Interviewer: Which surface of the target does this antibody Fv cover?

Designer: The target is BolA-like protein 3 from Panagrolaimidae. The Fv covers a lysine-rich helical stretch, the loop after it, and neighbouring strands with exposed hydrophobic side chains. All structures and outcomes here come from computation, not measurement.

Interviewer: The target sequence is: MGPPTTTLAEKHIVSKLKEAFKKAKIVEAEDISGGCGSMYKVRVEAPEFSGKLKVQQHKMVTDCLKEDIKNWHGIVIETKAV

The starting Fv is: VH: QVQLQESGPGLVAPSQSLSITCTVSGFDDDIYLDNWVRQPPGKGLEWLGMIIPNGNPYYNSALKSRLSISKDNSKSQVFLKMNSLHTDDTARYYCARAIQPFFDYWGQGTTLTVSS VL: DIVLTQSPASLSASVGETVTITCRASGNVRNLLAWYQQKQGKSPQLLVYSASDLADGVPSRFSGSGSGTQYSLKINSLQPEDFGSYYCQHVYSDPYTFGGGTKLEIK

Backbone model:
């Protein structure tokens, strides 16, 4: 079970993604490391992904979270053009 | 174009140390997870450890006392060192790089033989 | 450590058959499970990530499924290029262990 501080990290991640993807219909973040704060799953469904390959969509997400990712053991990214 | 290339000594005597270098090209930043995996002849894959972007290494606990993983981003290189080699350490050693925690990019591997 | 148990360890099948390989985890890996294909003499290649998502370029005859502690890789309409070894891996917690592998051979 994770400490309460991972909830704040999840909100921080969502806030950054919403700022980068202002037209997004879904933005979610979840600590998937059992509350250790070392691995996150993010889901972004946004029209900004239209016409882009999956790898390009994922790069847009990692560019947004570049400084946060440096301290993590991984990020699982789901993207969808909507 | 992404490429990973391992280079190592090939043949090493027991009790000596191993150093393998993974040279990486085709990436434009330093957000990657770099992993080491080995495969003894005719056997399965064993995860050895990783280094995360901030430079902190993490190791398979069974091997932790003998392993060291480091990197030099200016040279695009990741290093694996292993001390006190046994013949059981004979294997093909791979580096693998991930944007996500799943290993999208693998080198060809380099064979280490530990023999008297 | 989470142990992944693959079954079967080896399997013989003919072109055109459908095969299923299973991976059972000793603890919940929360879909942080991948499948790799390794042809003889080659590096592993990612097939499936996050339990069910196909990696780029992987034919749709491959599918992954499962959750919690039970995961499967299914290959529909087996092709000659599908023969080789298959490994599951979790990336939920250290160490990121692999299953023991399944060798798929032509009958």

Designer: HC and LC mark heavy- and light-chain residues, numbered sequentially along each chain. Unmarked residues are the target's. Each step is compared with the working design, the best so far.

Interviewer: What does HC I52L/Q100F do?

Designer: It is expected to hurt. In CDR-H3, HC Gln100 hydrogen-bonds to His58 and the Ile77 backbone. Phenylalanine can do neither, though it still touches Ile77. In CDR-H2, the leucine keeps His73 but trades Asn71 for Trp72.

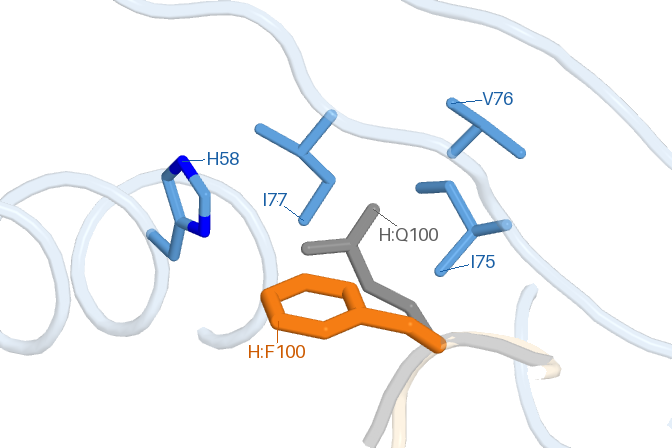
HC Q100F near target His58 and Ile75 to Ile77, with the old side chain gray, the new one orange and target residues blue. In every panel, a dashed line is a polar contact in that particular model; the description keeps to bonds found in a majority of the models.

Interviewer: And HC D30E/I52E?

Designer: Predicted affinity falls sharply. HC Asp30, in CDR-H1, pairs with Lys70, and HC Ile52 lies against Asn71 and His73. The variant has no reliable modelled pose, so burying a charge at HC 52 is only a possible cause.

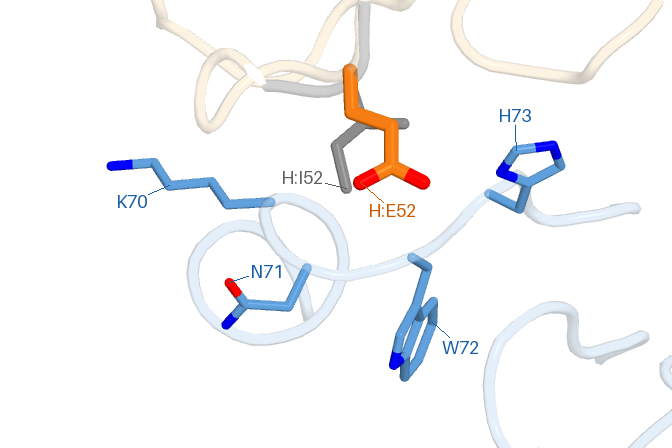
HC I52E beside target Lys70 to His73.

Interviewer: How about HC F102V alone?

Designer: It ranks lower. This CDR-H3 phenylalanine only grazes Val76, but with valine there, HC Gln100 loses its own Val76 contact too. The ring may support the loop's shape.

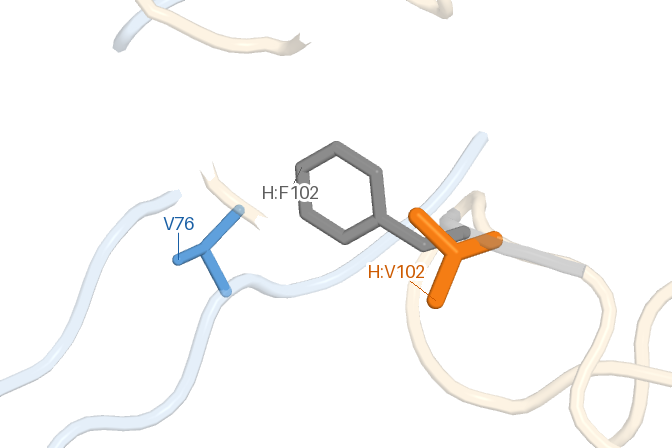
HC F102V with target Val76.

Interviewer: What about HC Y58F/Q100I?

Designer: The pair is predicted to impair binding. Without its hydroxyl, the CDR-H2 ring at HC 58 still meets His73 but cannot hydrogen-bond to it. Isoleucine gives up the glutamine's bonds and merely brushes Ile75. Either loss could be responsible.

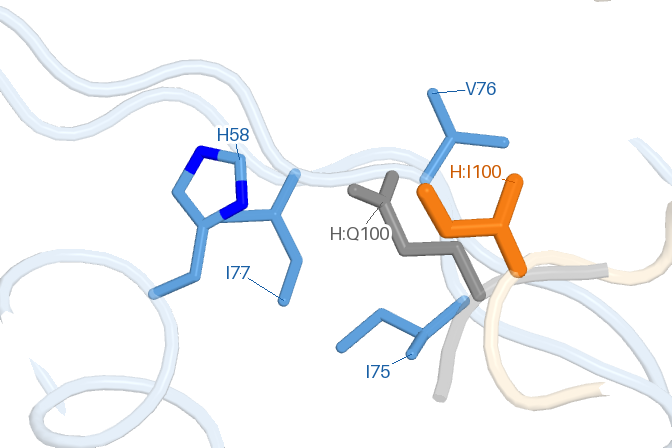
HC Q100I with target His58 and Ile75 to Ile77.

Interviewer: And combining HC I52L/Y58F?

Designer: That is expected to be a weaker binder. The leucine again shifts toward Trp72, and the hydrogen bond to His73 again disappears. Even conservative substitutions seem to disturb the fit around this loop.

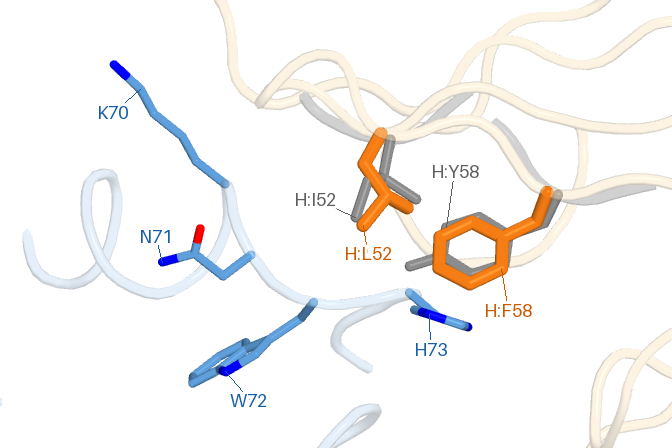
HC I52L and Y58F around target Lys70 to His73.

Interviewer: What follows from HC D30V with LC Y96K?

Designer: Predicted affinity falls. Valine cannot form the Lys70 salt bridge, and HC Asp28 loses its bridge to Lys59. In CDR-L3, the tyrosine skims Met39 and His73, while lysine only skims His73.

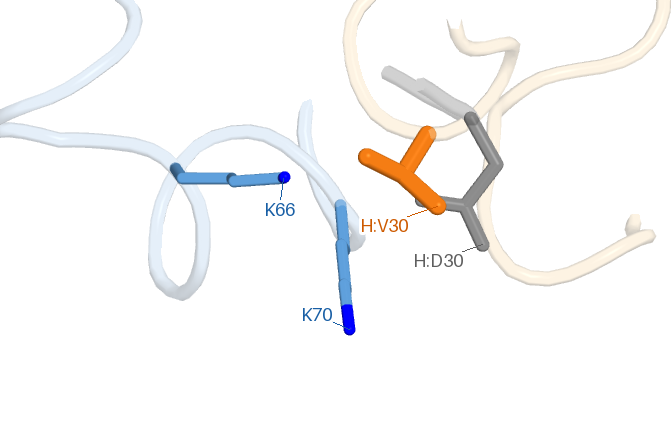
HC D30V near target Lys66 and Lys70.

Interviewer: Then HC Q100L with LC V91I?

Designer: It ranks lower. The larger isoleucine in CDR-L3 sits more firmly on Met39, and LC Arg30 gains a salt bridge to the target's Glu30. But leucine exchanges the glutamine's hydrogen bonds for packing on Ile75, which probably costs more.

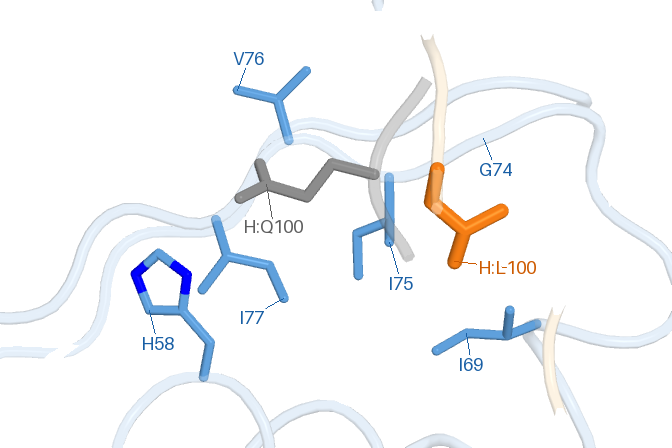
HC Q100L with target His58, Ile69 and Gly74 to Ile77.

Interviewer: How does HC Y58A with LC L32W fare?

Designer: It is expected to hurt badly. Alanine removes the ring that meets His73, while tryptophan adds bulk where the CDR-L1 leucine rests on Ile32. The pose is too uncertain to separate the effects.

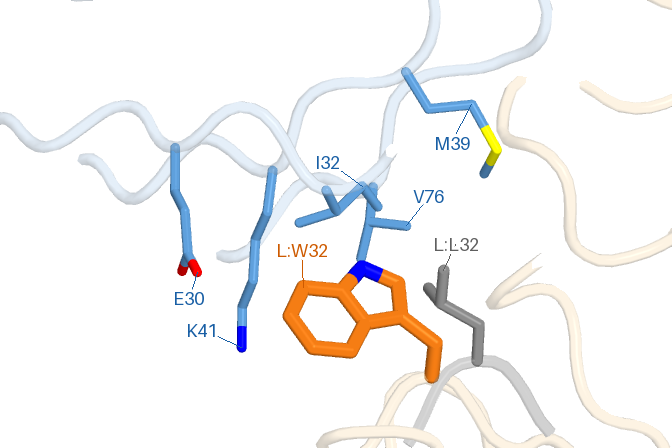
LC L32W among target Glu30, Ile32, Met39, Lys41 and Val76.

Interviewer: And HC D30E/I52V?

Designer: This is predicted to impair binding. Glutamate keeps the charge but, being longer, may be misplaced: it hardly meets Lys70. The smaller valine makes only glancing contacts with the loop, and the bridge from HC Asp28 to Lys59 goes.

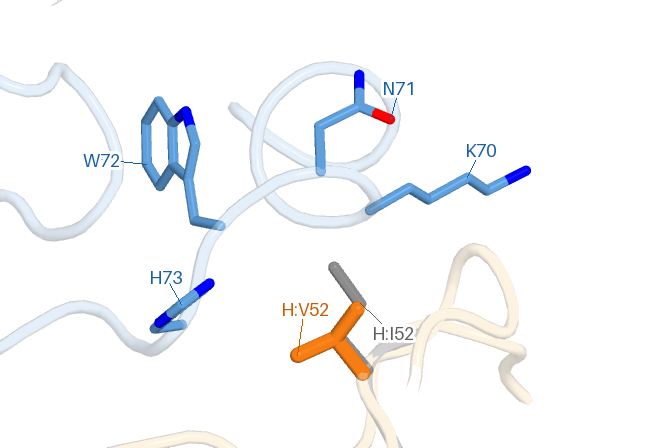
HC I52V beside target Lys70 to His73.

Interviewer: What about LC A55E/Y92R?

Designer: Predicted affinity rises, and this becomes the working design. The contacts explain little. LC 55, in CDR-L2, has no lasting target contact either way. In CDR-L3, arginine lightly touches Ile32 and Gly34, as tyrosine does, and adds Ser33. Neither substitution can take sole credit.

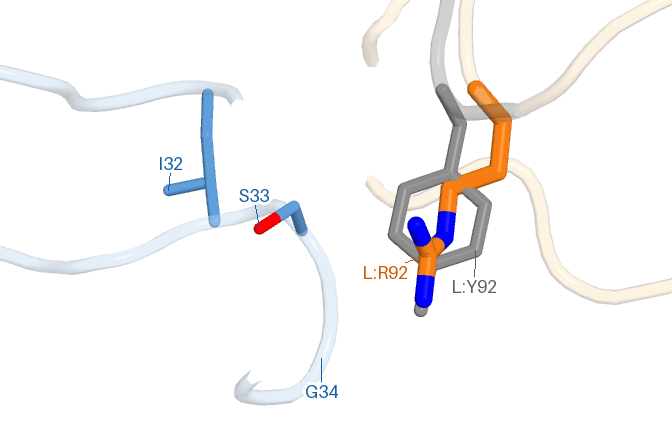
LC Y92R near target Ile32, Ser33 and Gly34.

Interviewer: From there, HC I99H with LC R92T?

Designer: It ranks lower. Histidine in CDR-H3 loses the isoleucine's contact with Thr62, and the short threonine leaves the Ile32 loop. HC Gln100 also loses Val76 and its bond to the Ile77 backbone, suggesting that CDR-H3 shifts.

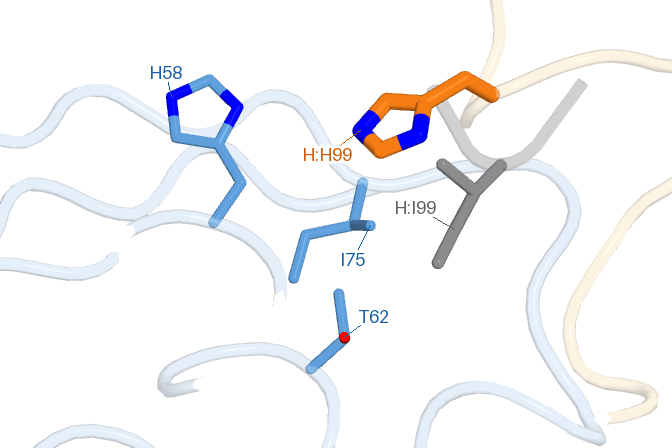
HC I99H with target His58, Thr62 and Ile75.

Interviewer: And HC N54D with LC R92T?

Designer: That is expected to be a much weaker binder. In CDR-H2, aspartate keeps the backbone bond to Lys70 but loses the hydrogen bond to Asn71, perhaps because its side chain cannot donate one as asparagine's can. The threonine again loses touch with the target, so the cost may be shared.

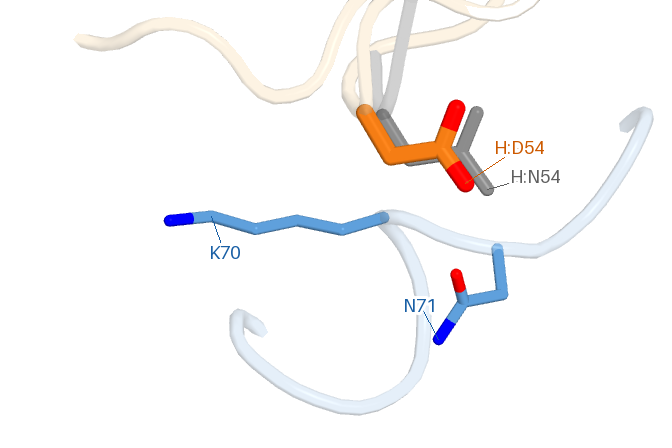
HC N54D beside target Lys70 and Asn71.

Interviewer: What does LC L32I do?

Designer: The ranking is essentially unchanged, so leucine stays. Isoleucine keeps Ile32 but loses Met39. LC Tyr49 gains His58, while HC Gln100 slips off Ile75 and Val76. These changes apparently even out.

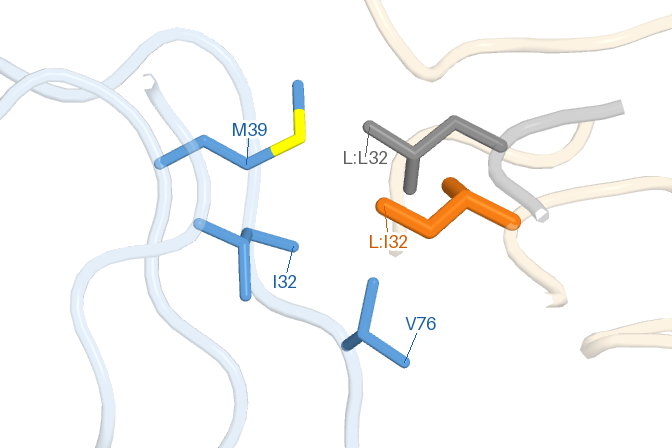
LC L32I with target Ile32, Met39 and Val76.

Interviewer: And LC Y96R?

Designer: It is predicted to improve binding, and joins the working design. Arginine replaces the tyrosine's faint contacts with a hydrogen bond to the His73 backbone, although HC Pro101 and LC Leu32 lose Met39. Lysine made no such bond in the earlier pair, so arginine's reach and geometry probably matter beyond its charge.

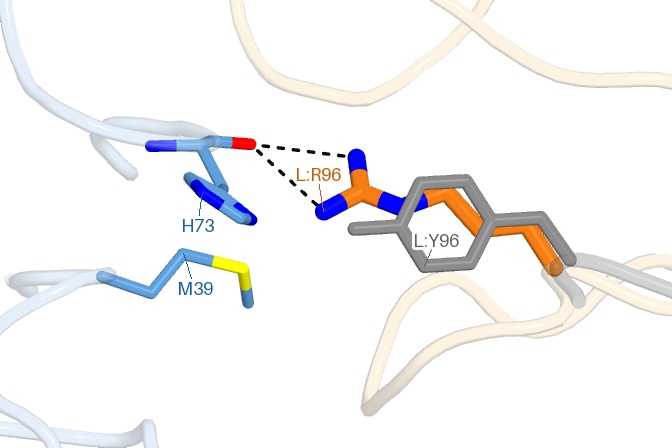
LC Y96R near target Met39 and His73.

Interviewer: What about HC L33F/P101Y?

Designer: It is expected to hurt, and the contacts don't readily say why. The CDR-H1 phenylalanine extends from His73 to Ile69 and Gly74. The CDR-H3 tyrosine spreads from Val76 to Ile32, Met39, Gly74 and Ile75. HC Asp30 gains a bridge to Lys66, though HC Ile31 loses Thr62. The rings may crowd the site, or the loop may need proline's rigidity.

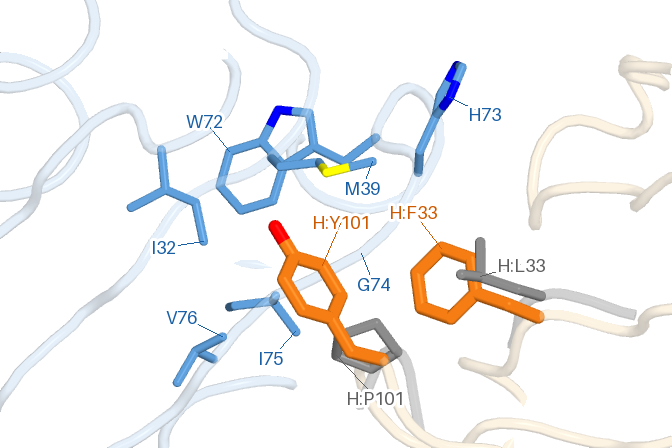
HC P101Y and L33F with target Ile32, Met39 and Trp72 to Val76.

Interviewer: And HC A98S/I99V?

Designer: The pair is expected to help, and is kept. HC 98 makes no steady contact as alanine or serine. HC Ile99 has by now drifted off the target, whereas valine brushes Thr62 and Ile75. HC Pro101 regains Met39 and HC Phe102 settles against Val76, though HC Gln100 loses its His58 bond. CDR-H3 may simply be better seated.

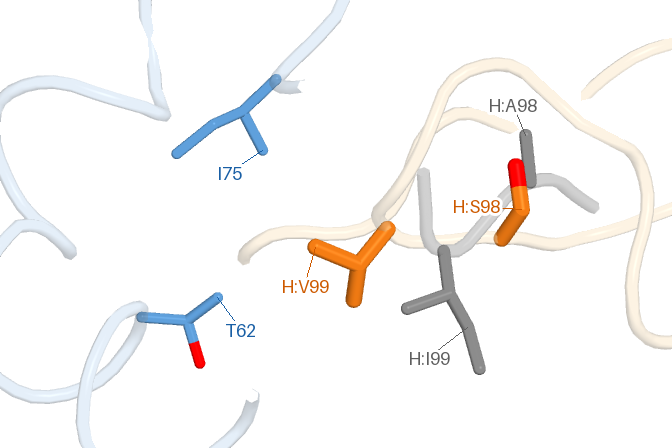
HC I99V and A98S with target Thr62 and Ile75.

Interviewer: Which design is best overall?

Designer: That one, carrying HC A98S/I99V and LC A55E/Y92R/Y96R. It ranks far higher than the start, with a confidently predicted interface in which LC Arg92 also hydrogen-bonds to the Ile32 backbone.

Its sequence is: VH: QVQLQESGPGLVAPSQSLSITCTVSGFDDDIYLDNWVRQPPGKGLEWLGMIIPNGNPYYNSALKSRLSISKDNSKSQVFLKMNSLHTDDTARYYCARSVQPFFDYWGQGTTLTVSS VL: DIVLTQSPASLSASVGETVTITCRASGNVRNLLAWYQQKQGKSPQLLVYSASDLEDGVPSRFSGSGSGTQYSLKINSLQPEDFGSYYCQHVRSDPRTFGGGTKLEIK

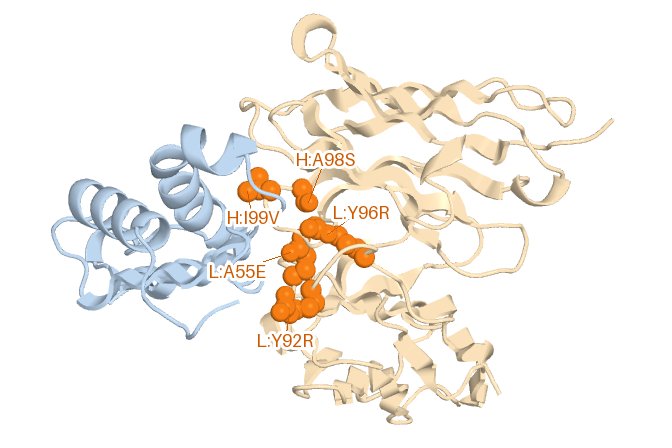
The final complex, with the target pale blue, the binder pale orange and side chains that differ from the start as orange spheres.

Interviewer: So what does this target want from a binder?

Designer: The predictions favor a close fit around His73, from hydrophobic HC Leu33, Met50 and Ile52, with hydrogen bonds from HC Tyr58 and, to Asn71, HC Asn54. They favor long donors that reach the target's backbone: LC Arg96 at His73, LC Arg92 at Ile32 and HC Gln100 at Ile77. HC Pro101 and Phe102 cover the Met39 and Val76 patch, and LC Leu32 covers Ile32. On the helix, HC Ile31 supplies packing and HC Asp29 pairs with Lys59, the other starting salt bridges having faded.

They disfavor shrinking HC Phe102 to valine. Less certainly, since these come in pairs, they disfavor hydrophobic replacements for HC Gln100, losing the HC Tyr58 hydroxyl, acids at HC 52 or 54, and large rings added where smaller side chains already fit.